# Mutating a minibinder against Salinicola thermostable hemolysin

The target is the thermostable hemolysin of Salinicola, possibly a single domain of it.

Target sequence: MAGLSAPAANIIWRESRNSQERATLEHFIADTYRQQHGASIAQFAPHLYGLWEQDQLQAAVGVRRADASPLFLEHYLETPIEQALSAVLETQVDRTALAEIGNLAARRPGMTIPLIRALVASLVAEECRWLAFTATATVRNGFRRLGLDVHRLAEANPTRLGSAQGDWGNYYLHRPWVMGGDLLAAWHRLAPAGDRTIINTVPAAAPLLKDTDHA

Starting binder sequence: SEAEERLRRFKRRMRRIWKEYPGISEKEFERLMERAIIIYNFVGGNAEAGINYFRALLEQASQ

Computed backbone of the complex, before any changes:
């Protein structure tokens, strides 16, 4: 008889490589938010990453660098994110080393921790020091289970979205909070993922920039 | 140990690749190498993933 457990399959973390893969990630995220919250999410972060097992998408997350554009979560804040986070951490937070994560979706509960682990490694390798996100308990608890020190900055008040708040279904019934933390400190606390997890990612601009070199 | 030897081999390989990019200073090379080591270590010493990431960093820096 087969054993009671199977060995972990190789798990691949990577950013979408083309428009087709990006659409797959967008549909996965939208379907997850619709099923969990009745939300109709149509806007996604500039960089979408997937966690793949045997070519099946298991989890996804979006990343937006704070020096590229205003962050979505800044709708909920009275000050820019770096000011809010600097006050809570009692240190100067450099906006150019800060990223917002969002669009987090997992096919099953067990994929959230592997997703967060890969995300932290990837962002640190991209020289990001600080992170911020809006989260209900699931994502917040995932960071805390990894020993990552995350701080509440503000409640995510849906009235700050105006007419767009209706797109989120029952999401705000779970009272999400804007959270932030020291990503490098988080990385130093993480154990390696082991042999079965593979990061197959490139720096945020590398493959697409090669197409522009001949212009 | 075997893990230490694999890391030393990975670093030597990155140094050889760096020579293909003469415009990148040793200081910048060391910074890019440290970034690639993060990727290498995350997956338990996966040299292929680390090298792919490192080459992409060098290409980006040489632009």
């Amino acid at each position: 008889m087969a054993g009671l457990s199977a060995p972990a399959a190789n798990i691949i973390w990577r950013e979408s490589r083309n428009s087709q893969e990006r659409a797959t990630l967008e549909h996965f995220i939208a379907d997850t938010y619709r099923q969990q919250h009745g939300a109709s999410i149509a806007q996604f972060a500039p960089h979408l990453y997937g966690l793949w097992e045997q070519d099946q998408l298991q989890a996804a997350v979006g990343v937006r660098r704070a020096d590229a554009s205003p962050l979505f979560l800044e709708h909920y804040l009275e000050t820019p994110i770096e000011q809010a986070l600097s006050a809570v951490l009692e240190t100067q937070v450099d906006r150019t080393a800060l990223a917002e994560i969002g669009n987090l979706a997992a096919r099953r509960p067990g994929m959230t921790i592997p997703l967060i682990r890969a995300l932290v490694a990837s962002l640190v390798a991209e020289e990001c020091r600080w992170l911020a996100f809006t989260a209900t308990a699931t994502v917040r608890n995932g960071f805390r289970r990894l020993g990552l020190d995350v701080h509440r900055l503000a409640e995510a008040n849906p009235t700050r979205l105006g007419s767009a708040q209706g797109d989120w279904g029952n999401y705000y019934l779970h009272r999400p909070w804007v959270m932030g933390g020291d990503l490098l400190a988080a990385w130093h606390r993480l154990a390696p993922a082991g042999d079965r997890t593979i990061i197959n990612t490139v720096p945020a601009a590398a493959p697409l920039l090669k197409d522009t070199d001949h212009a | 140990s075997e893990a230490e030897e694999r890391l030393r081999r990975f670093k030597r390989r990155m140094r050889r690749i760096w020579k293909e990019y003469p415009g990148i200073s040793e200081k910048e090379f060391e910074r890019l190498m440290e970034r690639a080591i993060i990727i290498y270590n995350f997956v338990g010493g996966n040299a292929e993933a680390g090298i792919n990431y490192f080459r992409a960093l060098l290409e980006q820096a040489s632009q």

All structures and binding effects described here are inferred by computation, not measured.

1. With Phe42Gln and Gln60Leu, the binder is predicted to bind far less tightly than the starting design, our first reference. In that design, Phe42 on binder helix 2 lies among target residues including Arg117, Ala118, Ala121, Trp187 and Ile199, while Gln60 on helix 3 rests against target Pro203. The variant has no reliable modelled position on the target. Putting a polar amide in place of a ring on this largely nonpolar patch is a plausible cause, but the two mutations cannot be judged separately.

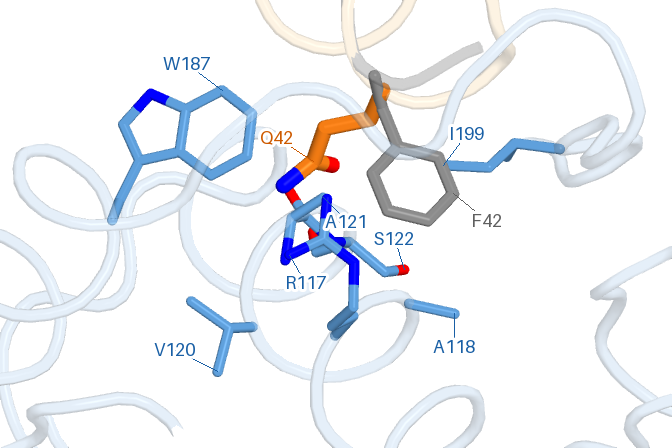
Phe42Gln laid onto the reference pose, with the old side chain gray, the new one orange, and target residues including Arg117, Ala121 and Trp187 blue. Only one of the repeated predictions is pictured each time, with dashes for its possible hydrogen bonds; the text counts only contacts that most of the models share.

2. The combined Asn41Lys and Gln63Val change helps predicted binding. On binder helix 2, Asn41 only grazes target Pro192, whereas Lys41 lies against target Trp187. Lysine's long, positively charged side chain is generally a good partner for an aromatic ring. Binder position 63, at the chain's end, makes no lasting contact in either form. This variant becomes the reference, with both mutations.

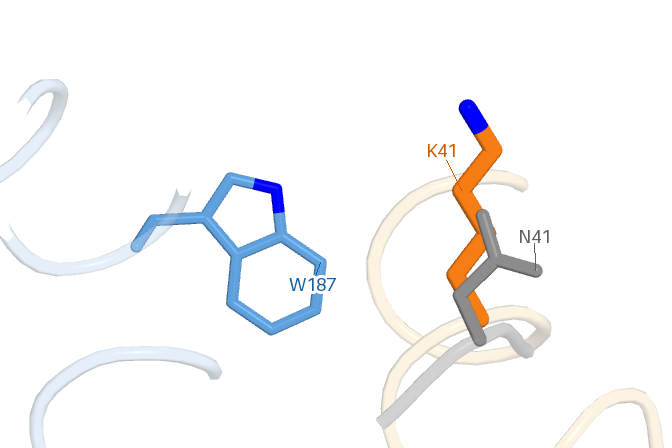
Asn41Lys beside target Trp187.

3. Should Tyr53Phe be made, recognition of the target is expected to deteriorate. Tyr53, on binder helix 3, hydrogen bonds to target Glu126 and touches Ala125, Thr201 and Pro203. Phenylalanine keeps only the Pro203 contact. The missing hydroxyl probably both supplies a polar bond and holds the ring against its other neighbours. Tyr53 stays.

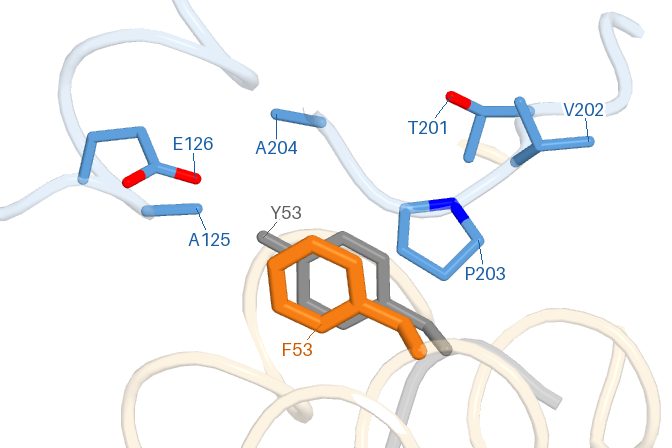
Tyr53Phe with target residues including Ala125, Glu126, Thr201 and Pro203.

4. In the Val63Gln variant, predicted recognition of the target is improved over the reference. Neither side chain engages the target steadily, and binder Phe42 loses a contact with target Asp195, so the contacts do not explain the gain. This variant becomes the reference. It differs from the start only by Asn41Lys, which can therefore be credited with the improvement so far.

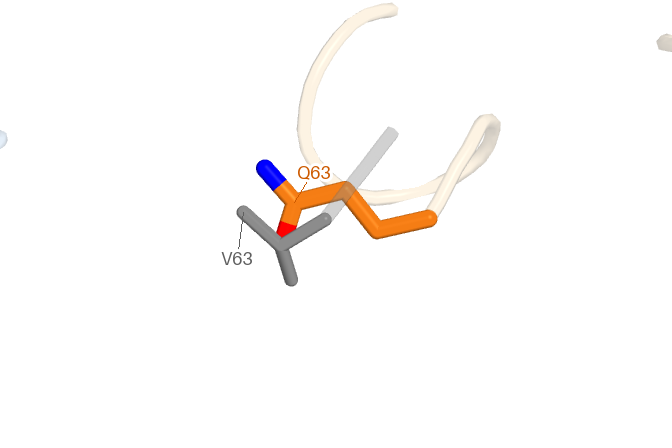
Val63Gln, with no target residue near enough to draw.

5. With Arg35Gln, the binder appears in the model to bind far less tightly. Arg35, on binder helix 2, forms a salt bridge with target Glu126, hydrogen bonds to the backbone of Ala125, and lies against Ala125 and Glu127. The variant cannot be placed with confidence. Glutamine can still donate hydrogen bonds, but it is shorter and uncharged, which likely suits this acidic site poorly.

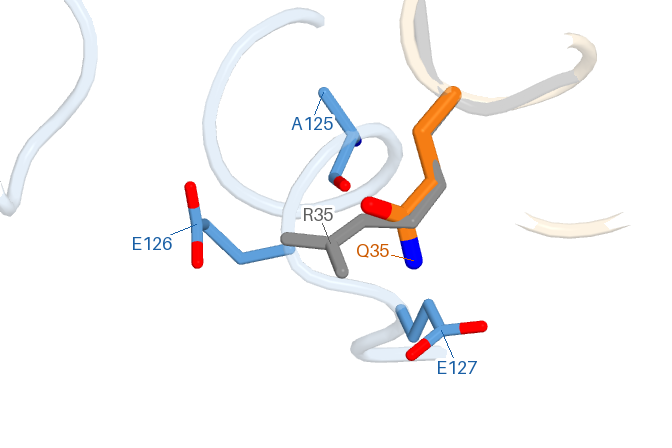
Arg35Gln laid onto the reference pose, near target Ala125, Glu126 and Glu127.

6. The Ala56Gln change badly hurts predicted binding. Both residues, on binder helix 3, touch target Pro203, but with glutamine the binder sits differently. Its Phe42 trades target Ile199 for Ile198, and its Tyr53 picks up target Ala125. A small side chain may be needed here to let the helix approach the target loop closely, so Ala56 is kept.

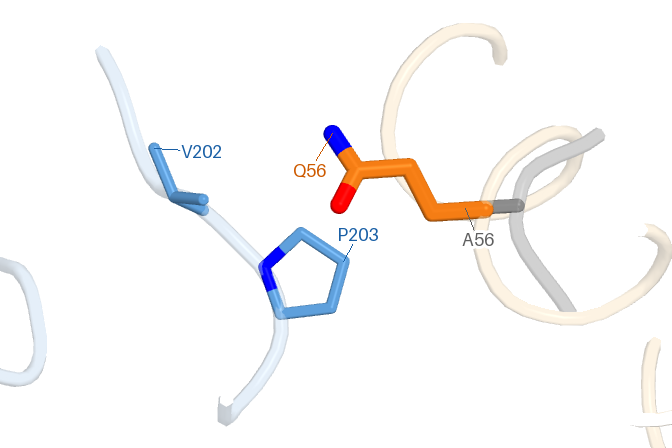
Ala56Gln next to target Val202 and Pro203.

7. Should Arg31Asp be made, recognition is predicted to deteriorate sharply. Arg31, on binder helix 2, rests against target Glu127 and forms a salt bridge with it. No dependable complex emerges with aspartate. The likely reason is the charge reversal, which removes an attraction and brings a negative group toward a negative patch.

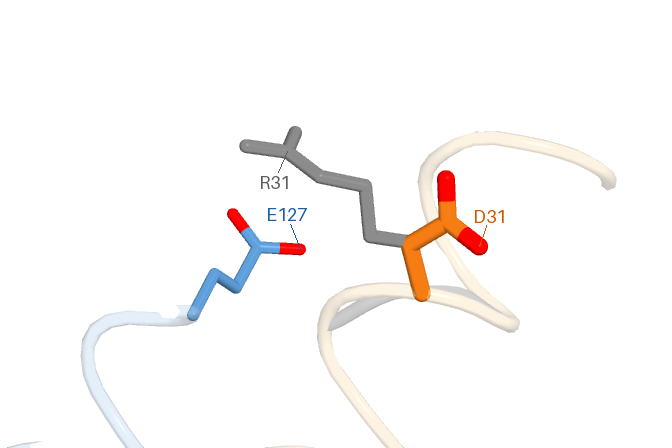
Arg31Asp overlaid on the reference pose, beside target Glu127.

8. In the variant with Lys41Leu and Phe42Tyr, computed recognition is far poorer than in the reference. Binder Lys41 and Phe42 both touch target Trp187, and Phe42 also reaches target Arg117, Ala118, Ala121 and Ile199. The mutations remove a charge and add a hydroxyl at the same patch. The resulting placement is uncertain, and this variant alone cannot apportion the loss.

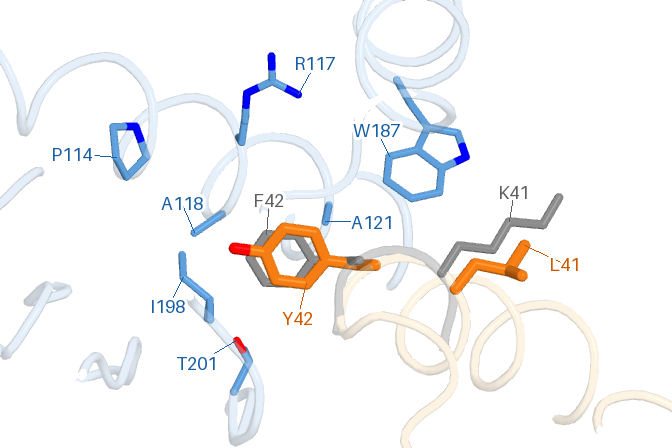
Lys41Leu and Phe42Tyr among target residues including Arg117, Ala121, Trp187 and Ile198.

9. With Val43Leu, the binder is expected to hold the target far less tightly. Val43, at the end of binder helix 2, only brushes the target loop from Ile198 to Thr201, yet the leucine variant finds no convincing fit. The longer side chain may crowd that loop. A lightly contacting position does not necessarily have room to spare.

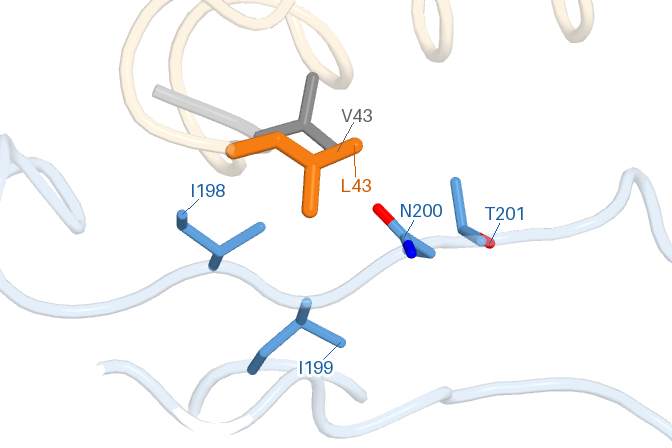
Val43Leu alongside target Ile198, Ile199, Asn200 and Thr201.

10. Combining Arg35Met with Phe42Ile greatly hurts predicted binding. Methionine cannot reproduce the salt bridge from binder Arg35 to target Glu126, and isoleucine lacks the ring that binder Phe42 sets against target Ala121 and Trp187. The model gives no trustworthy arrangement for the variant, and either mutation, or both, could be responsible.

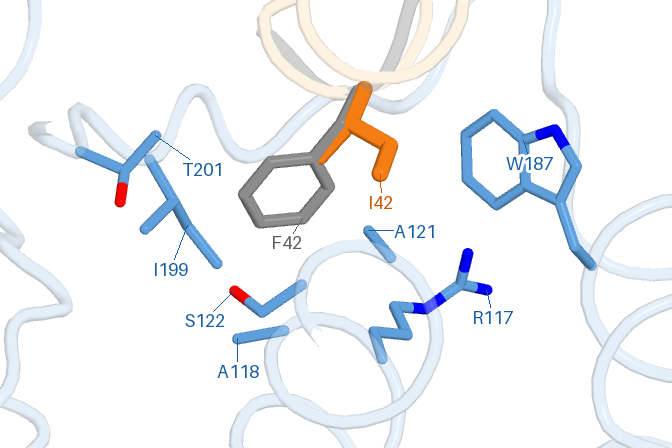
Phe42Ile laid onto the reference pose, with target residues including Arg117, Ala121, Trp187 and Ile199.

11. Should Phe42Leu be made, modelled recognition will deteriorate severely. The binder's leucine still touches target Arg117, Ala118, Ala121 and Ile199, but it no longer reaches Trp187. Hydrophobic character alone thus seems insufficient at this position. The size and flat face of the phenyl ring probably matter as well.

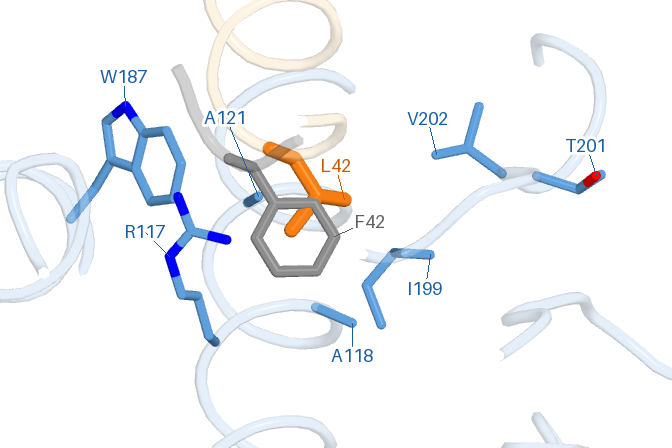
Phe42Leu amid target residues including Arg117, Ala118, Ala121, Trp187 and Ile199.

12. In the Phe42Ile variant, predicted recognition is much poorer than in the reference. Where binder Phe42 spans the patch from target Ala118 to Trp187 and Ile199, isoleucine yields no well-defined complex. It is nonaromatic and branches close to the backbone, so it likely fills the space badly. This mutation is damaging even without the Arg35Met that accompanies it in variant 10.

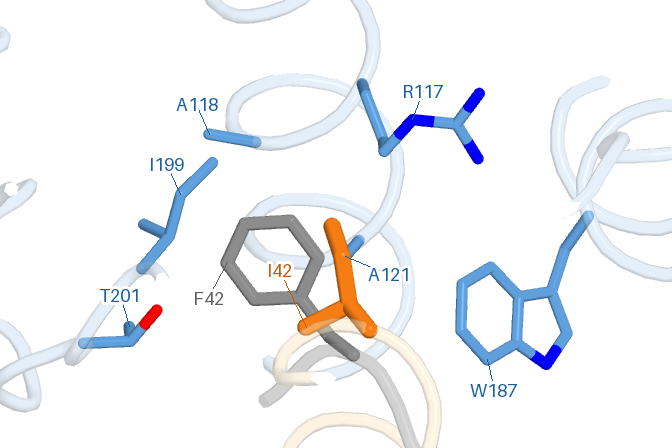
Phe42Ile with target Arg117, Ala118, Ala121, Trp187, Ile199 and Thr201.

13. With Phe42Leu and Asn46Lys, the binder is computed to bind far less tightly. Its Leu42 keeps target Arg117, Ala118 and Ala121 but loses Trp187 and Ile199. In the binder loop, Asn46 skims target Asn200, while Lys46 has no stable partner. Binder Tyr53 gains target Ala125, and binder Ala56 leaves target Pro203. Phe42Leu is already very costly alone, and the lysine does not rescue it.

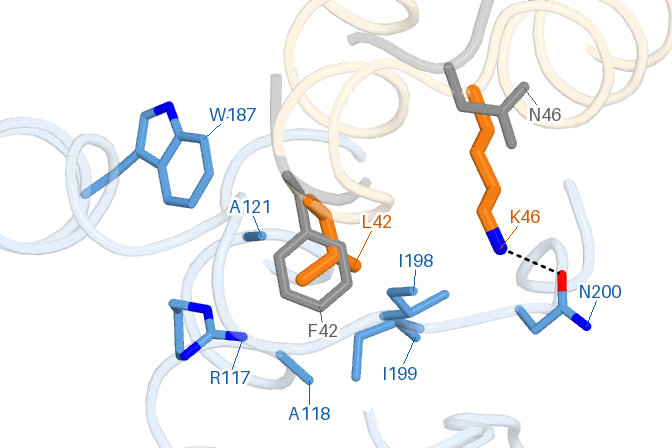
Phe42Leu and Asn46Lys with target residues including Ala121, Trp187, Ile199 and Asn200.

14. The Phe42Tyr change hurts predicted binding. The binder's ring still meets target Arg117, Ala118, Ala121 and Trp187, but loses Ile199. The binder also shifts, taking its Tyr53 and Ala56 off target Pro203. The penalty is milder than with leucine or isoleucine, suggesting that the ring is valuable but the added hydroxyl is hard to accommodate. The larger loss in variant 8 suggests that Lys41Leu adds harm there.

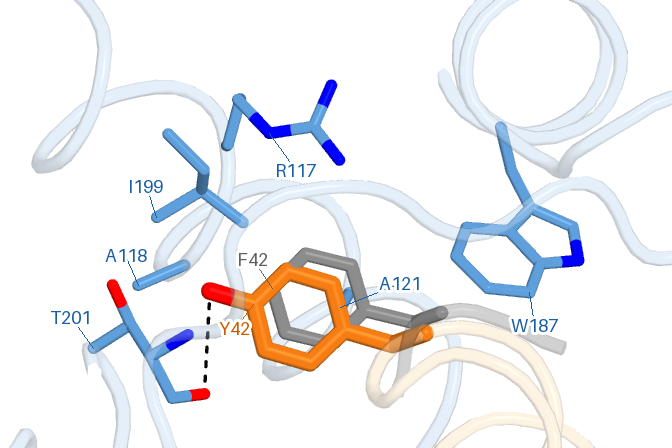
Phe42Tyr near target residues including Arg117, Ala121, Trp187 and Ile199.

15. Should Ile38Val and Phe42Ile be made together, recognition is expected to fall steeply. Ile38 sits a helical turn from Phe42 on the binder and nestles against target Ala121, Val124, Ala125 and Trp187. Valine would trim that packing, but the variant's position is too uncertain to tell. Since Phe42Ile alone causes a large loss, the effect of Ile38Val remains unknown.

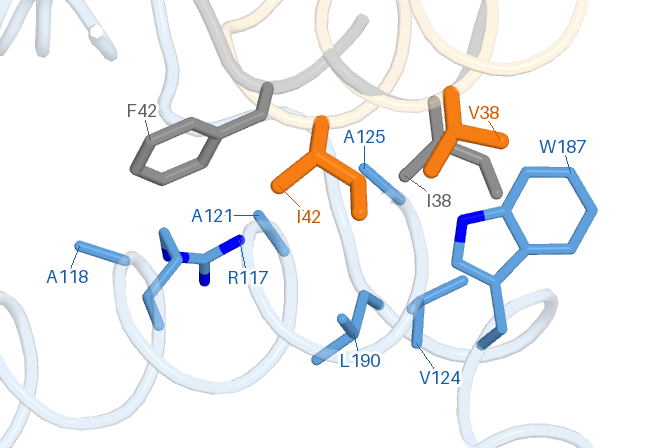
Ile38Val and Phe42Ile with target residues including Ala121, Val124, Ala125 and Trp187.

16. In the variant with Arg31Tyr and Arg35His, modelled recognition is far poorer than in the reference. These binder arginines form salt bridges with target Glu127 and Glu126, respectively, and without them no credible complex is found. Tyrosine is neutral and histidine mostly so. As in variants 5 and 7, the result points to a need for long, positive side chains here.

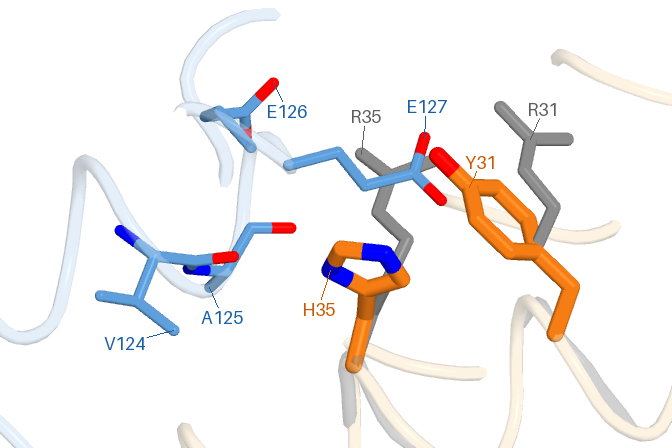
Arg31Tyr and Arg35His overlaid on the reference pose, by target Val124, Ala125, Glu126 and Glu127.

17. With Ile39Leu, the binder is predicted to bind much less tightly. Ile39, on binder helix 2, touches target Ala125, while the leucine variant cannot be reliably positioned. The two side chains have the same mass and similar hydrophobicity, so branching may matter, either at the interface or within the binder. The modest contact does not explain so large a loss.

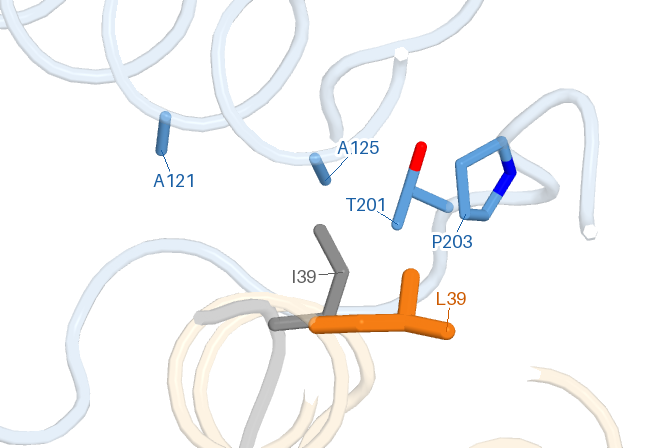
Ile39Leu near target Ala121, Ala125, Thr201 and Pro203.

18. The Ala49Val change greatly helps predicted binding. Ala49, on binder helix 3, has no consistent target contact, but valine reaches target Ile199. Binder Phe42 moves from target Ile199 to Ile198 and gains a backbone-to-backbone hydrogen bond with target Asp195, while the backbone of binder Gly44 bonds to target Arg196. The added nonpolar bulk plausibly settles this target loop against the binder. This variant becomes the reference.

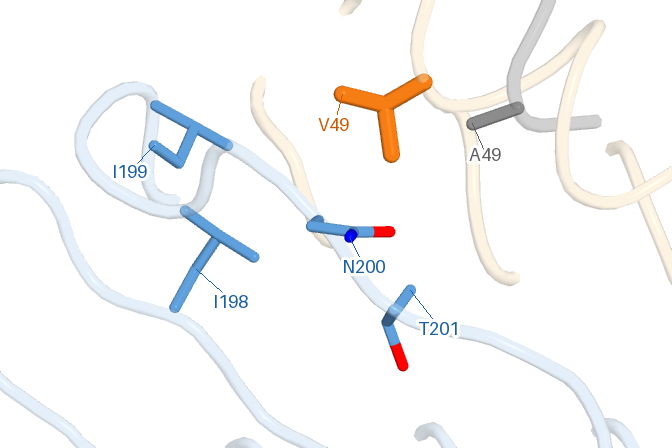
Ala49Val beside target Ile198, Ile199, Asn200 and Thr201.

The best design overall is variant 18, which carries Asn41Lys and Ala49Val. Its interface is modelled with confidence, and it is predicted to bind far better than the start.

Final binder sequence: SEAEERLRRFKRRMRRIWKEYPGISEKEFERLMERAIIIYKFVGGNAEVGINYFRALLEQASQ

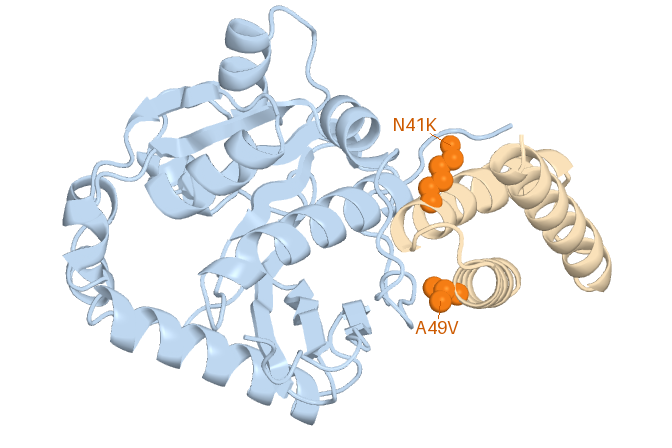
The whole final complex, with the target pale blue, the binder pale orange, and the Asn41Lys and Ala49Val side chains as orange spheres.

The predictions favor a binder that covers the target's nonpolar patch around Ala121 and Trp187 with phenylalanine at position 42, flanked by Ile38 and Lys41. Next to it, target Glu126 and Glu127 call for long, positive side chains, supplied by binder Arg35 and Arg31, and for the hydroxyl of binder Tyr53. Along the target loop, the favored partners are binder Val43 against Ile198, binder Val49 against Ile199, and a small binder Ala56 against Pro203, which the binder's Tyr53, Leu57 and Gln60 also touch. Binder positions 38, 57 and 60 are never varied alone, so their preferences are less certain.

The predictions argue against neutralizing or reversing the charge at binder positions 31 and 35, replacing Phe42 with an aliphatic or more polar residue, removing the Tyr53 hydroxyl, or enlarging Ala56 to glutamine. Even leucine in place of binder Ile39 or Val43 is strongly disfavored, so this target appears to want nonpolar side chains of a particular shape.